Side-chain replacements in an antibody Fv against PA2024

The target was the uncharacterized Pseudomonas aeruginosa protein PA2024: MSPTLTHLALHVPDLDACIAFYETFCGMRVIHRRPGKGSQIVWMAEPGQEQRFIFVIMPGGQPRNLASDDYSHFGFALSSRAAVDDLARRAEAAGCLVWAPRDEPYPVGYYCGLRDPAGNYVEFSYGQPLGPGSEALPIP

The starting Fv had these heavy (HC) and light (LC) chains, each numbered sequentially: VH: EVTLKESGPALVKPTQTLTLTCTFSGFSLDNVYNAVGWIRQPPGKALEWLANIYFGDLKRYNPSLKNRLTISKDTSKNQVVLTMTNMDPVDTATYYCARRRAGQGSVWGQGTMVTVSS VL: DIQMTQSPSSLSASVGDRVTITCLASEDISKRLAWYQQKPGKAPKLLIYAADKLHSGVPSRFSGSGSGTDYTLTISSLQPEDFATYYCQQSKSYVLTFGGGTKVEIK

Backbone model:
């Protein structure tokens, strides 16, 4: 039996700023909150995925200060190119857009990138062979 | 340049509700890095945090006062409003609003003195 | 709530002296600490954030250090304009708390 990826856990310099970011742009919700040793531990999840994947955040650590050639990121799928464009416009207005929408050949697709308040990059894409409804797409 | 200015009544009677407005410039609450909060300082005493409002509409309150506090914003007017109910003479203080940038400290307004007495 | 114990509560020093102020947190705050300067009748001004990061426009004679529960503000060569009360503030918890302040008086 192979392992299943169930969560990522991150320390963030400003917990509430990050909660607000992931609620607003990623549609995630806080589903569990508990005291840790000297800190608050928060579980966030996409609606309907609460038993599949958890994004765990807790206060601490330093902001990520990624080098100019390091764009390590988390990825989310959107339903259309227009959804990517709308997200990019909202992100630019909110001061967190770091790469404008761009179009790459399948399987990369159409995407833009945001930076969360902790310095992590968050990518939003359309046209990748990933997520629900992509089962008929070619495996690259 | 970031600036914040507090406005509201200088004198409030016990049991009345205090409403304070923070008007700011040089930043937007529609920005993921910015939060605005309220802090008070009784004469000759330490600073006490009251409430914060974040990007989106996430709000946090000092638990010892949360039943008395309401914070709200009007992003189009660059304003944040604090309401504090059932004022008492012990609530006499200078009230400050401040912008906190995520992971950093705060830039403060000049403050407004509120006296609670009969 | 995370308690912040600041010491000393006051001190007197001469221009040119090295001044050290300490702040003890009741639990680990992971460098989520800011230092503020407040002059009489004025609002606090940010000096240091994230324990050791100098805020823009703050003179380099101010520095911060520490980790865990123990934090220090240092003024390397006290100037006449540094007469003020200094406060630490933790932001590890959403319930933000301040130290009691340290009044620095010029002899």
């Amino acid at each position: 039996m192979s392992p299943t990826l169930t969560h990522l856990a991150l320390h963030v310099p400003d917990l509430d700023a990050c909660i607000a970011f992931y609620e607003t742009f990623c549609g995630m919700r806080v589903i569990h909150r508990r005291p840790g040793k000297g800190s608050q531990i928060v579980w966030m999840a996409e609606p309907g995925q609460e038993q599949r994947f958890i994004f765990v955040i807790m206060p601490g650590g330093q902001p990520r200060n990624l080098a100019s050639d390091d764009y390590s990121h988390f990825g989310f799928a959107l339903s259309s190119r227009a959804a990517v464009d709308d997200l990019a416009r909202r992100a630019e207005a909110a001061g967190c857009l770091v790469w404008a929408p761009r179009d790459e050949p399948y399987p990369v697709g159409y995407y833009c990138g945001l930076r969360d308040p902790a310095g992590n990059y968050v990518e939003f894409s359309y046209g990748q062979p990933l997520g629900p409804g992509s089962e008929a797409l070619p495996i690259p | 340049e970031v600036t914040l200015k507090e406005s509201g009544p200088a004198l409030v009677k016990p049991t009345q509700t205090l409403t304070l407005t923070c008007t700011f410039s040089g930043f937007s609450l529609d920005n993921v890095y910015n939060a605005v909060g309220w802090i008070r300082q009784p004469p000759g005493k330490a600073l006490e945090w009251l409430a914060n409002i974040y990007f989106g509409d996430l709000k946090r309150y000092n638990p010892s006062l949360k039943n008395r506090l309401t914070i709200s914003k009007d992003t189009s007017k660059n304003q944040v409003v604090l309401t504090m109910t059932n004022m008492d003479p012990v609530d006499t203080a200078t009230y400050y609003c401040a912008r906190r940038r995520a992971g950093q400290g705060s830039v403060w307004g000049q403050g407004t003195m509120v006296t609670v007495s009969s | 709530d995370i308690q912040m114990t600041q010491s000393p509560s006051s001190l007197s020093a001469s221009v040119g002296d090295r001044v050290t102020i300490t702040c003890l947190a009741s639990e680990d705050i992971s460098k989520r600490l800011a230092w503020y300067q407040q002059k009489p009748g004025k609002a606090p001004k940010l000096l240091i954030y994230a324990a050791d990061k100098l805020h823009s426009g703050v003179p380099s004679r101010f520095s911060g250090s520490g980790s865990g529960t123990d934090y220090t503000l240092t003024i390397s060569s006290l100037q006449p304009e540094d007469f003020a009360t200094y406060y630490c503030q933790q932001s590890k918890s959403y319930v933000l708390t301040f130290g009691g302040g340290t009044k620095v008086e010029i002899k």

All structures and binding outcomes here were computed, and none was checked by experiment.

The first variant was LC R32→Q/K92→L/L96→W. The arginine had rested against target P13 and the lysine against P59, while the leucine had no steady contact. This variant was a stronger predicted binder than the start and became the baseline. LC Q32 met target G60 and hydrogen-bonded to the G61 backbone, LC L92 lay against target G38 and P59, and LC W96 made no steady contact. Neutral side chains may have suited this proline- and glycine-rich surface, though no replacement was tested alone.

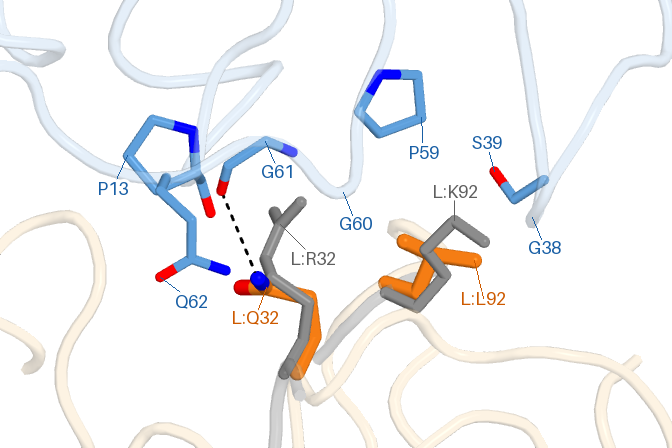
LC R32→Q/K92→L near target P13, G38 and P59 to G61, with old side chains gray, new ones orange and target residues blue. These views use one predicted model apiece and draw its polar contacts as dashes; the discussion ignores those that don't recur across predictions.

In HC D30→N/G56→N with LC L92→Y, the aspartate had grazed target A93 and A94, the glycine had grazed T24, and the leucine had touched G38 and P59. The verdict was slightly improved predicted binding, and all three were carried forward. HC N56 reached target A20 and LC Y92 lay against target Q40 and P59, while HC N30 stayed peripheral. Adjusted packing along the target helix, where HC F55 gained target A20 and F21, may have helped.

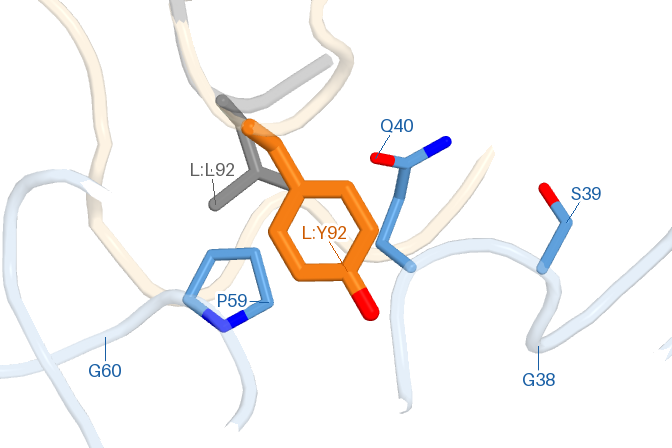
LC L92→Y beside target G38, Q40 and P59.

HC N30→D with LC Y92→L/Y94→S reversed two of those replacements and removed a tyrosine that had brushed target D16, R33 and Q40. The thing to know is that the modelled interaction stayed about the same, so the baseline stood. LC L92 traded target Q40 for G38, and LC S94 hydrogen-bonded to target D16. Small gains and losses may have cancelled.

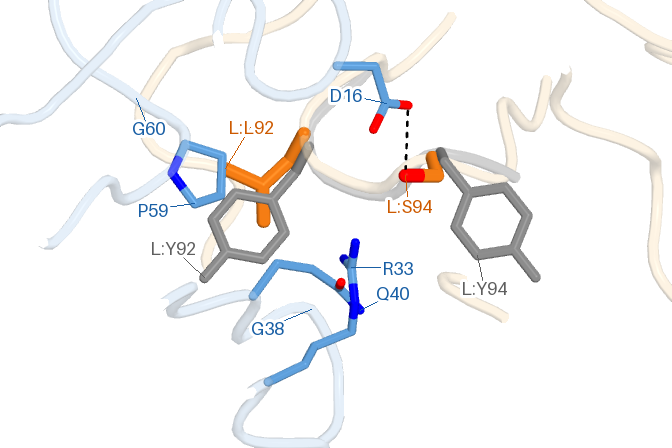
LC Y92→L/Y94→S among target D16, R33, Q40 and P59.

HC N30→D/N56→G/Q104→E altered the peripheral asparagine, the asparagine on target A20 and a glutamine without steady contact. This variant was essentially no different in predicted binding and was set aside. HC G56 only skimmed target T24, but HC F55 and L58 regained target A94 and I19, respectively. The helix apparently accepted either packing arrangement.

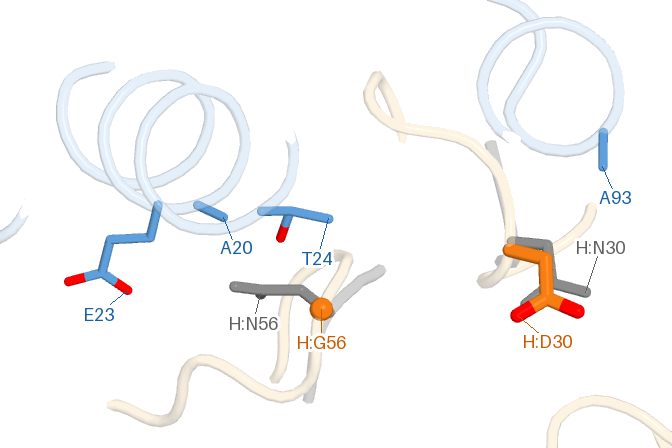
HC N30→D/N56→G near target A20, T24 and A93.

Next came HC Q104→E with LC Q32→K/Y94→N. Of the old residues, only LC Q32 had been firmly engaged, at target G60 and G61. The verdict was reduced predicted binding. LC K32 kept those contacts and added target P13 and P59, while the other two remained marginal. The contacts did not explain the loss.

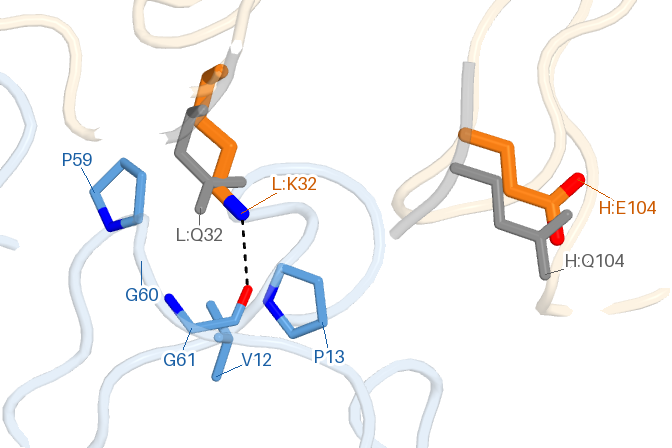
LC Q32→K and HC Q104→E with target P13 and P59 to G61.

In HC A102→Y/G103→V with LC S93→T, the alanine had sat against target D14 and P117, the glycine had skimmed P13, D14 and P63, and the serine had brushed Q40. These replacements greatly weakened the modelled interaction. HC Y102 formed hydrogen bonds around target R115, HC V103 met target P63 and LC T93 met target G38, but HC F55 lost target F25. Extra bulk in CDR-H3 may have disturbed the fit elsewhere.

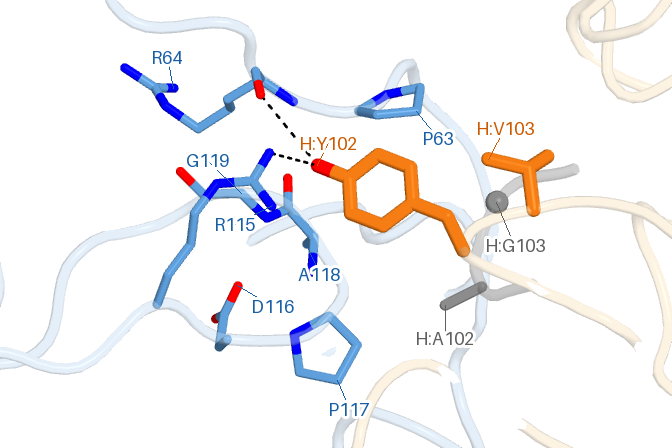
HC A102→Y/G103→V beside target P63, R115 and P117.

HC Y33→V/Y54→W/N56→F changed three contact residues. HC Y33 had touched target C96 and P117 and bonded to the R115 backbone, HC Y54 had covered target D16 and A17, and HC N56 had met target A20. This variant was a far weaker predicted binder than the baseline. It could not be placed reliably on the target, leaving the cause uncertain.

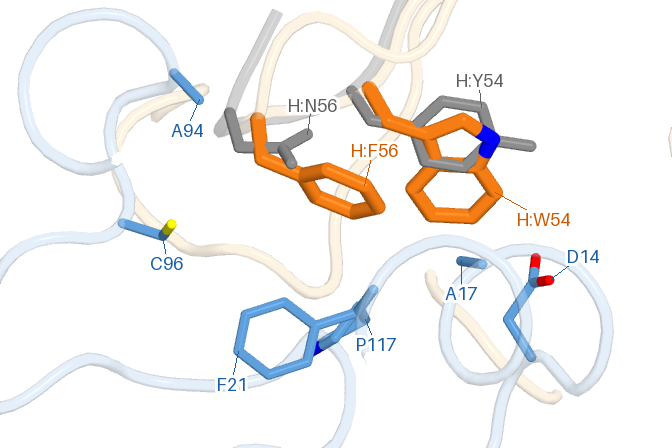
HC Y54→W/N56→F near target D14, A17 and F21, with the old binder laid onto the new pose.

HC F55→Q/N56→I/A102→Y removed a ring from target A20, F21, T24 and F25, an asparagine from A20 and an alanine from D14 and P117. The verdict was sharply reduced predicted binding. No trustworthy arrangement emerged, though lost hydrophobic packing and crowding at HC 102 were both plausible causes.

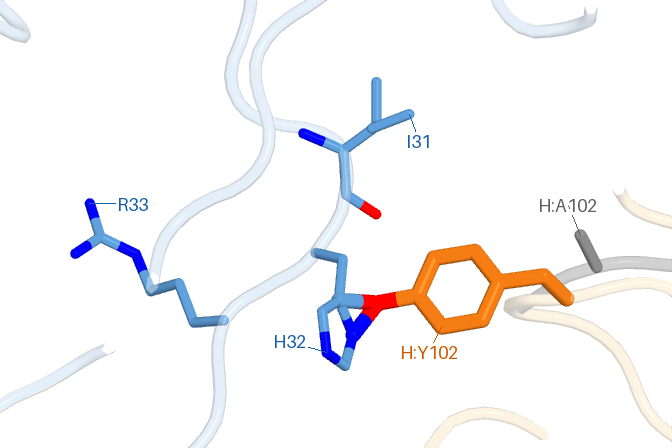
HC A102→Y near target I31, H32 and R33, with the old binder laid onto the new pose.

HC N56→G with LC Y92→L/Y94→S replaced the asparagine on target A20, the tyrosine on Q40 and P59, and the tyrosine loosely near D16 and R33. The combination left the modelled interaction about as strong and was not kept. LC S94 hydrogen-bonded to target D16 and R33, and LC L92 retained only target P59. Losses such as the bond from HC Y33 to target R115 may have offset the gain.

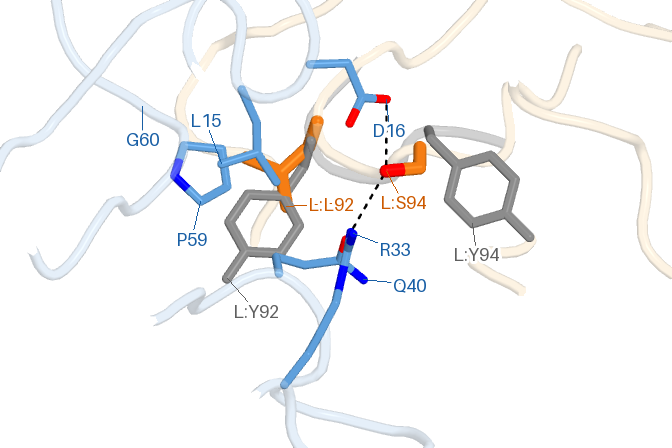
LC Y92→L/Y94→S with target D16, R33, Q40 and P59.

HC A102→L with LC S30→Y/S93→W enlarged the alanine on target D14 and P117 and two serines, which had brushed target P59 to G61 and Q40, respectively. This variant was predicted to bind far more weakly than the baseline. Its position on the target was uncertain, perhaps because these sites could not accommodate so much bulk.

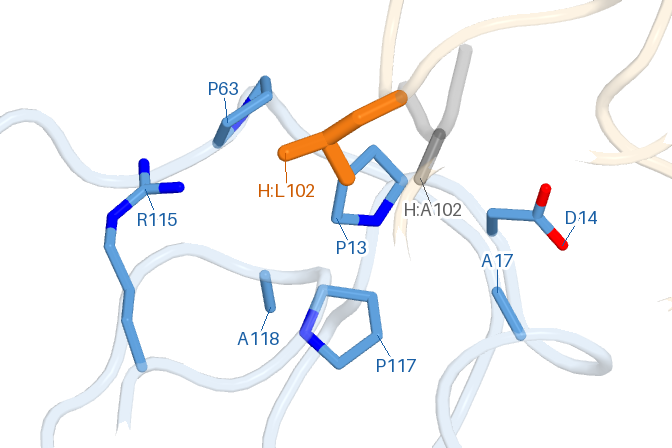
HC A102→L near target D14, A17 and P117.

In HC F55→N/R60→N with LC Q32→S, the phenylalanine had lain along the target helix, the arginine had formed a salt bridge with target D16, and the glutamine had bonded to the G61 backbone. The verdict was greatly reduced predicted binding. HC N55 and LC S32 scarcely reached the target, and HC N60 offered target D16 only a hydrogen bond. The shorter side chains probably sacrificed both packing and charge pairing.

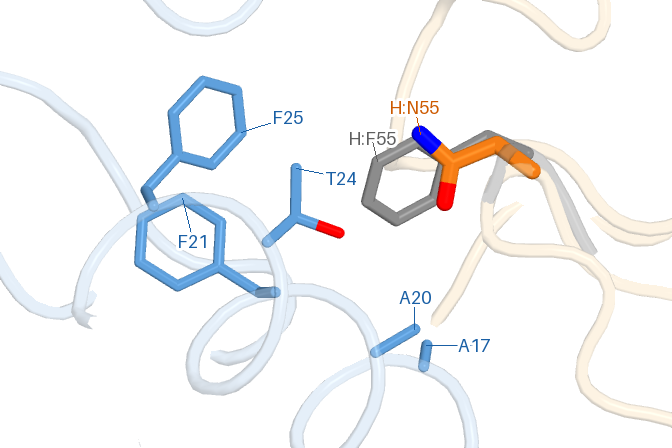
HC F55→N beside target A20, F21, T24 and F25.

HC N56→G with LC Y92→S/Y94→S again replaced the asparagine on target A20 and the tyrosines near Q40. The changes slightly strengthened the modelled interaction, and this variant became the baseline. LC S92 hydrogen-bonded to target Q40, and LC S94 to target D16 and R33. The otherwise identical variant with LC L92 had only tied, suggesting a modest benefit from serine's bond to target Q40.

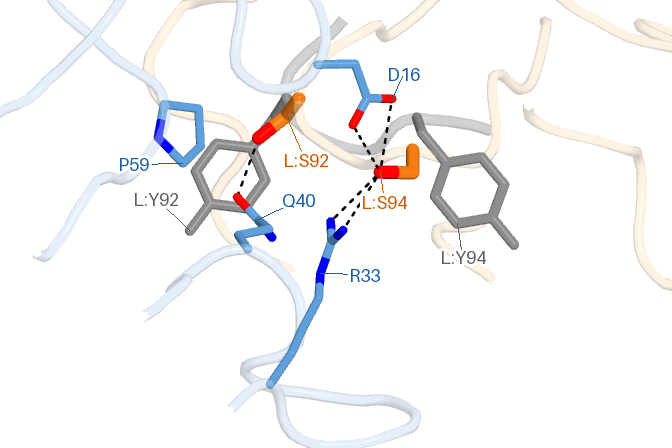
LC Y92→S/Y94→S among target D16, R33, Q40 and P59.

In HC R60→N/A102→I with LC S30→L, the arginine had paired with target D16, the alanine had touched D14, and the serine had bonded to the P59 backbone. This variant was a far weaker predicted binder than the new baseline. HC N60 hydrogen-bonded to target D16, HC I102 added target A17, and LC L30 touched target K37, G38, P59 and G60. The added packing apparently could not repay the lost salt bridge and backbone bond.

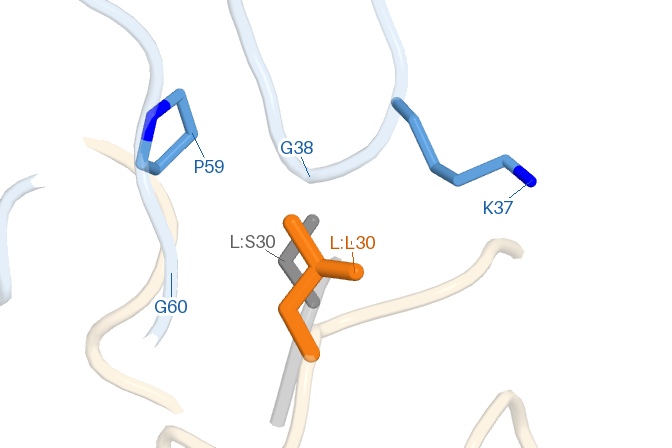
LC S30→L near target K37, G38, P59 and G60.

HC N30→F/Y54→I with LC A50→L replaced a tyrosine that had covered target D16 and A17 and hydrogen-bonded to D16. The asparagine had only grazed target A93 and A94, and the alanine Q62. The verdict was much reduced predicted binding. HC I54 hardly reached the helix, HC F30 stayed peripheral, and LC L50 met target P13. Losing the tyrosine was a likely, though unisolated, cause.

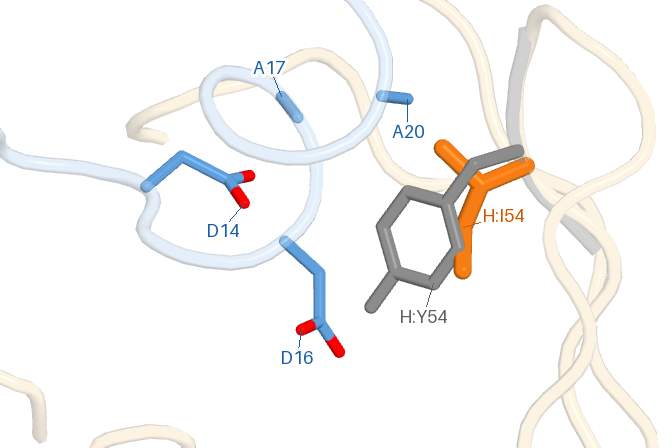
HC Y54→I beside target D16, A17 and A20.

LC Q32→K/S92→L/S94→N changed the glutamine, now against target P13, and the serines bonded to target Q40, D16 and R33. These replacements severely weakened the modelled interaction. LC K32 bonded to the target G61 backbone and LC L92 touched target Q40 and P59, but LC N94 made only glancing contact. Loss of the serine hydrogen bonds may have contributed, although LC K32 and N94 had also appeared together in an earlier weaker variant.

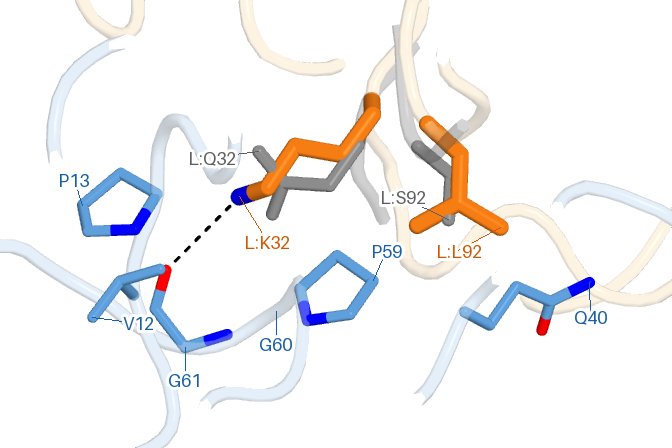
LC Q32→K/S92→L near target P13, Q40, P59 and G61.

The best design carried HC D30→N and LC R32→Q/K92→S/Y94→S/L96→W, had a confidently modelled interface, and was predicted to bind far better than the start: VH: EVTLKESGPALVKPTQTLTLTCTFSGFSLNNVYNAVGWIRQPPGKALEWLANIYFGDLKRYNPSLKNRLTISKDTSKNQVVLTMTNMDPVDTATYYCARRRAGQGSVWGQGTMVTVSS VL: DIQMTQSPSSLSASVGDRVTITCLASEDISKQLAWYQQKPGKAPKLLIYAADKLHSGVPSRFSGSGSGTDYTLTISSLQPEDFATYYCQQSSSSVWTFGGGTKVEIK

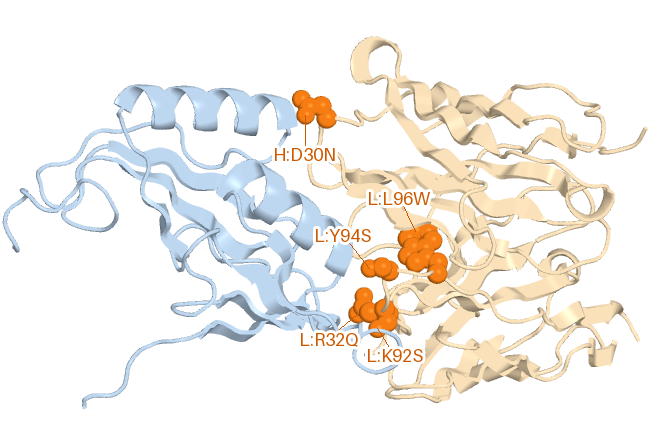
The whole final complex, with the target pale blue, the binder pale orange and side chains that differ from the start as orange spheres.

The predictions favored a hydrophobic heavy-chain patch, with HC V32, Y33, F55 and L58 covering the target helix from I19 to F25 and nearby A94, C96 and P117. Beside it, basic HC R60 and R100 paired with target D16 and D14, respectively, and HC Y54 gave target D16 both a ring and a hydrogen bond. On the light chain they favored neutral polar residues: glutamine at LC 32 and serines at LC 30, 92 and 94. HC 56 tolerated either glycine or asparagine. The replacements to avoid, each judged only in combination, were enlarging HC A102, giving up HC Y54, F55 or R60, and pairing LC K32 with LC N94.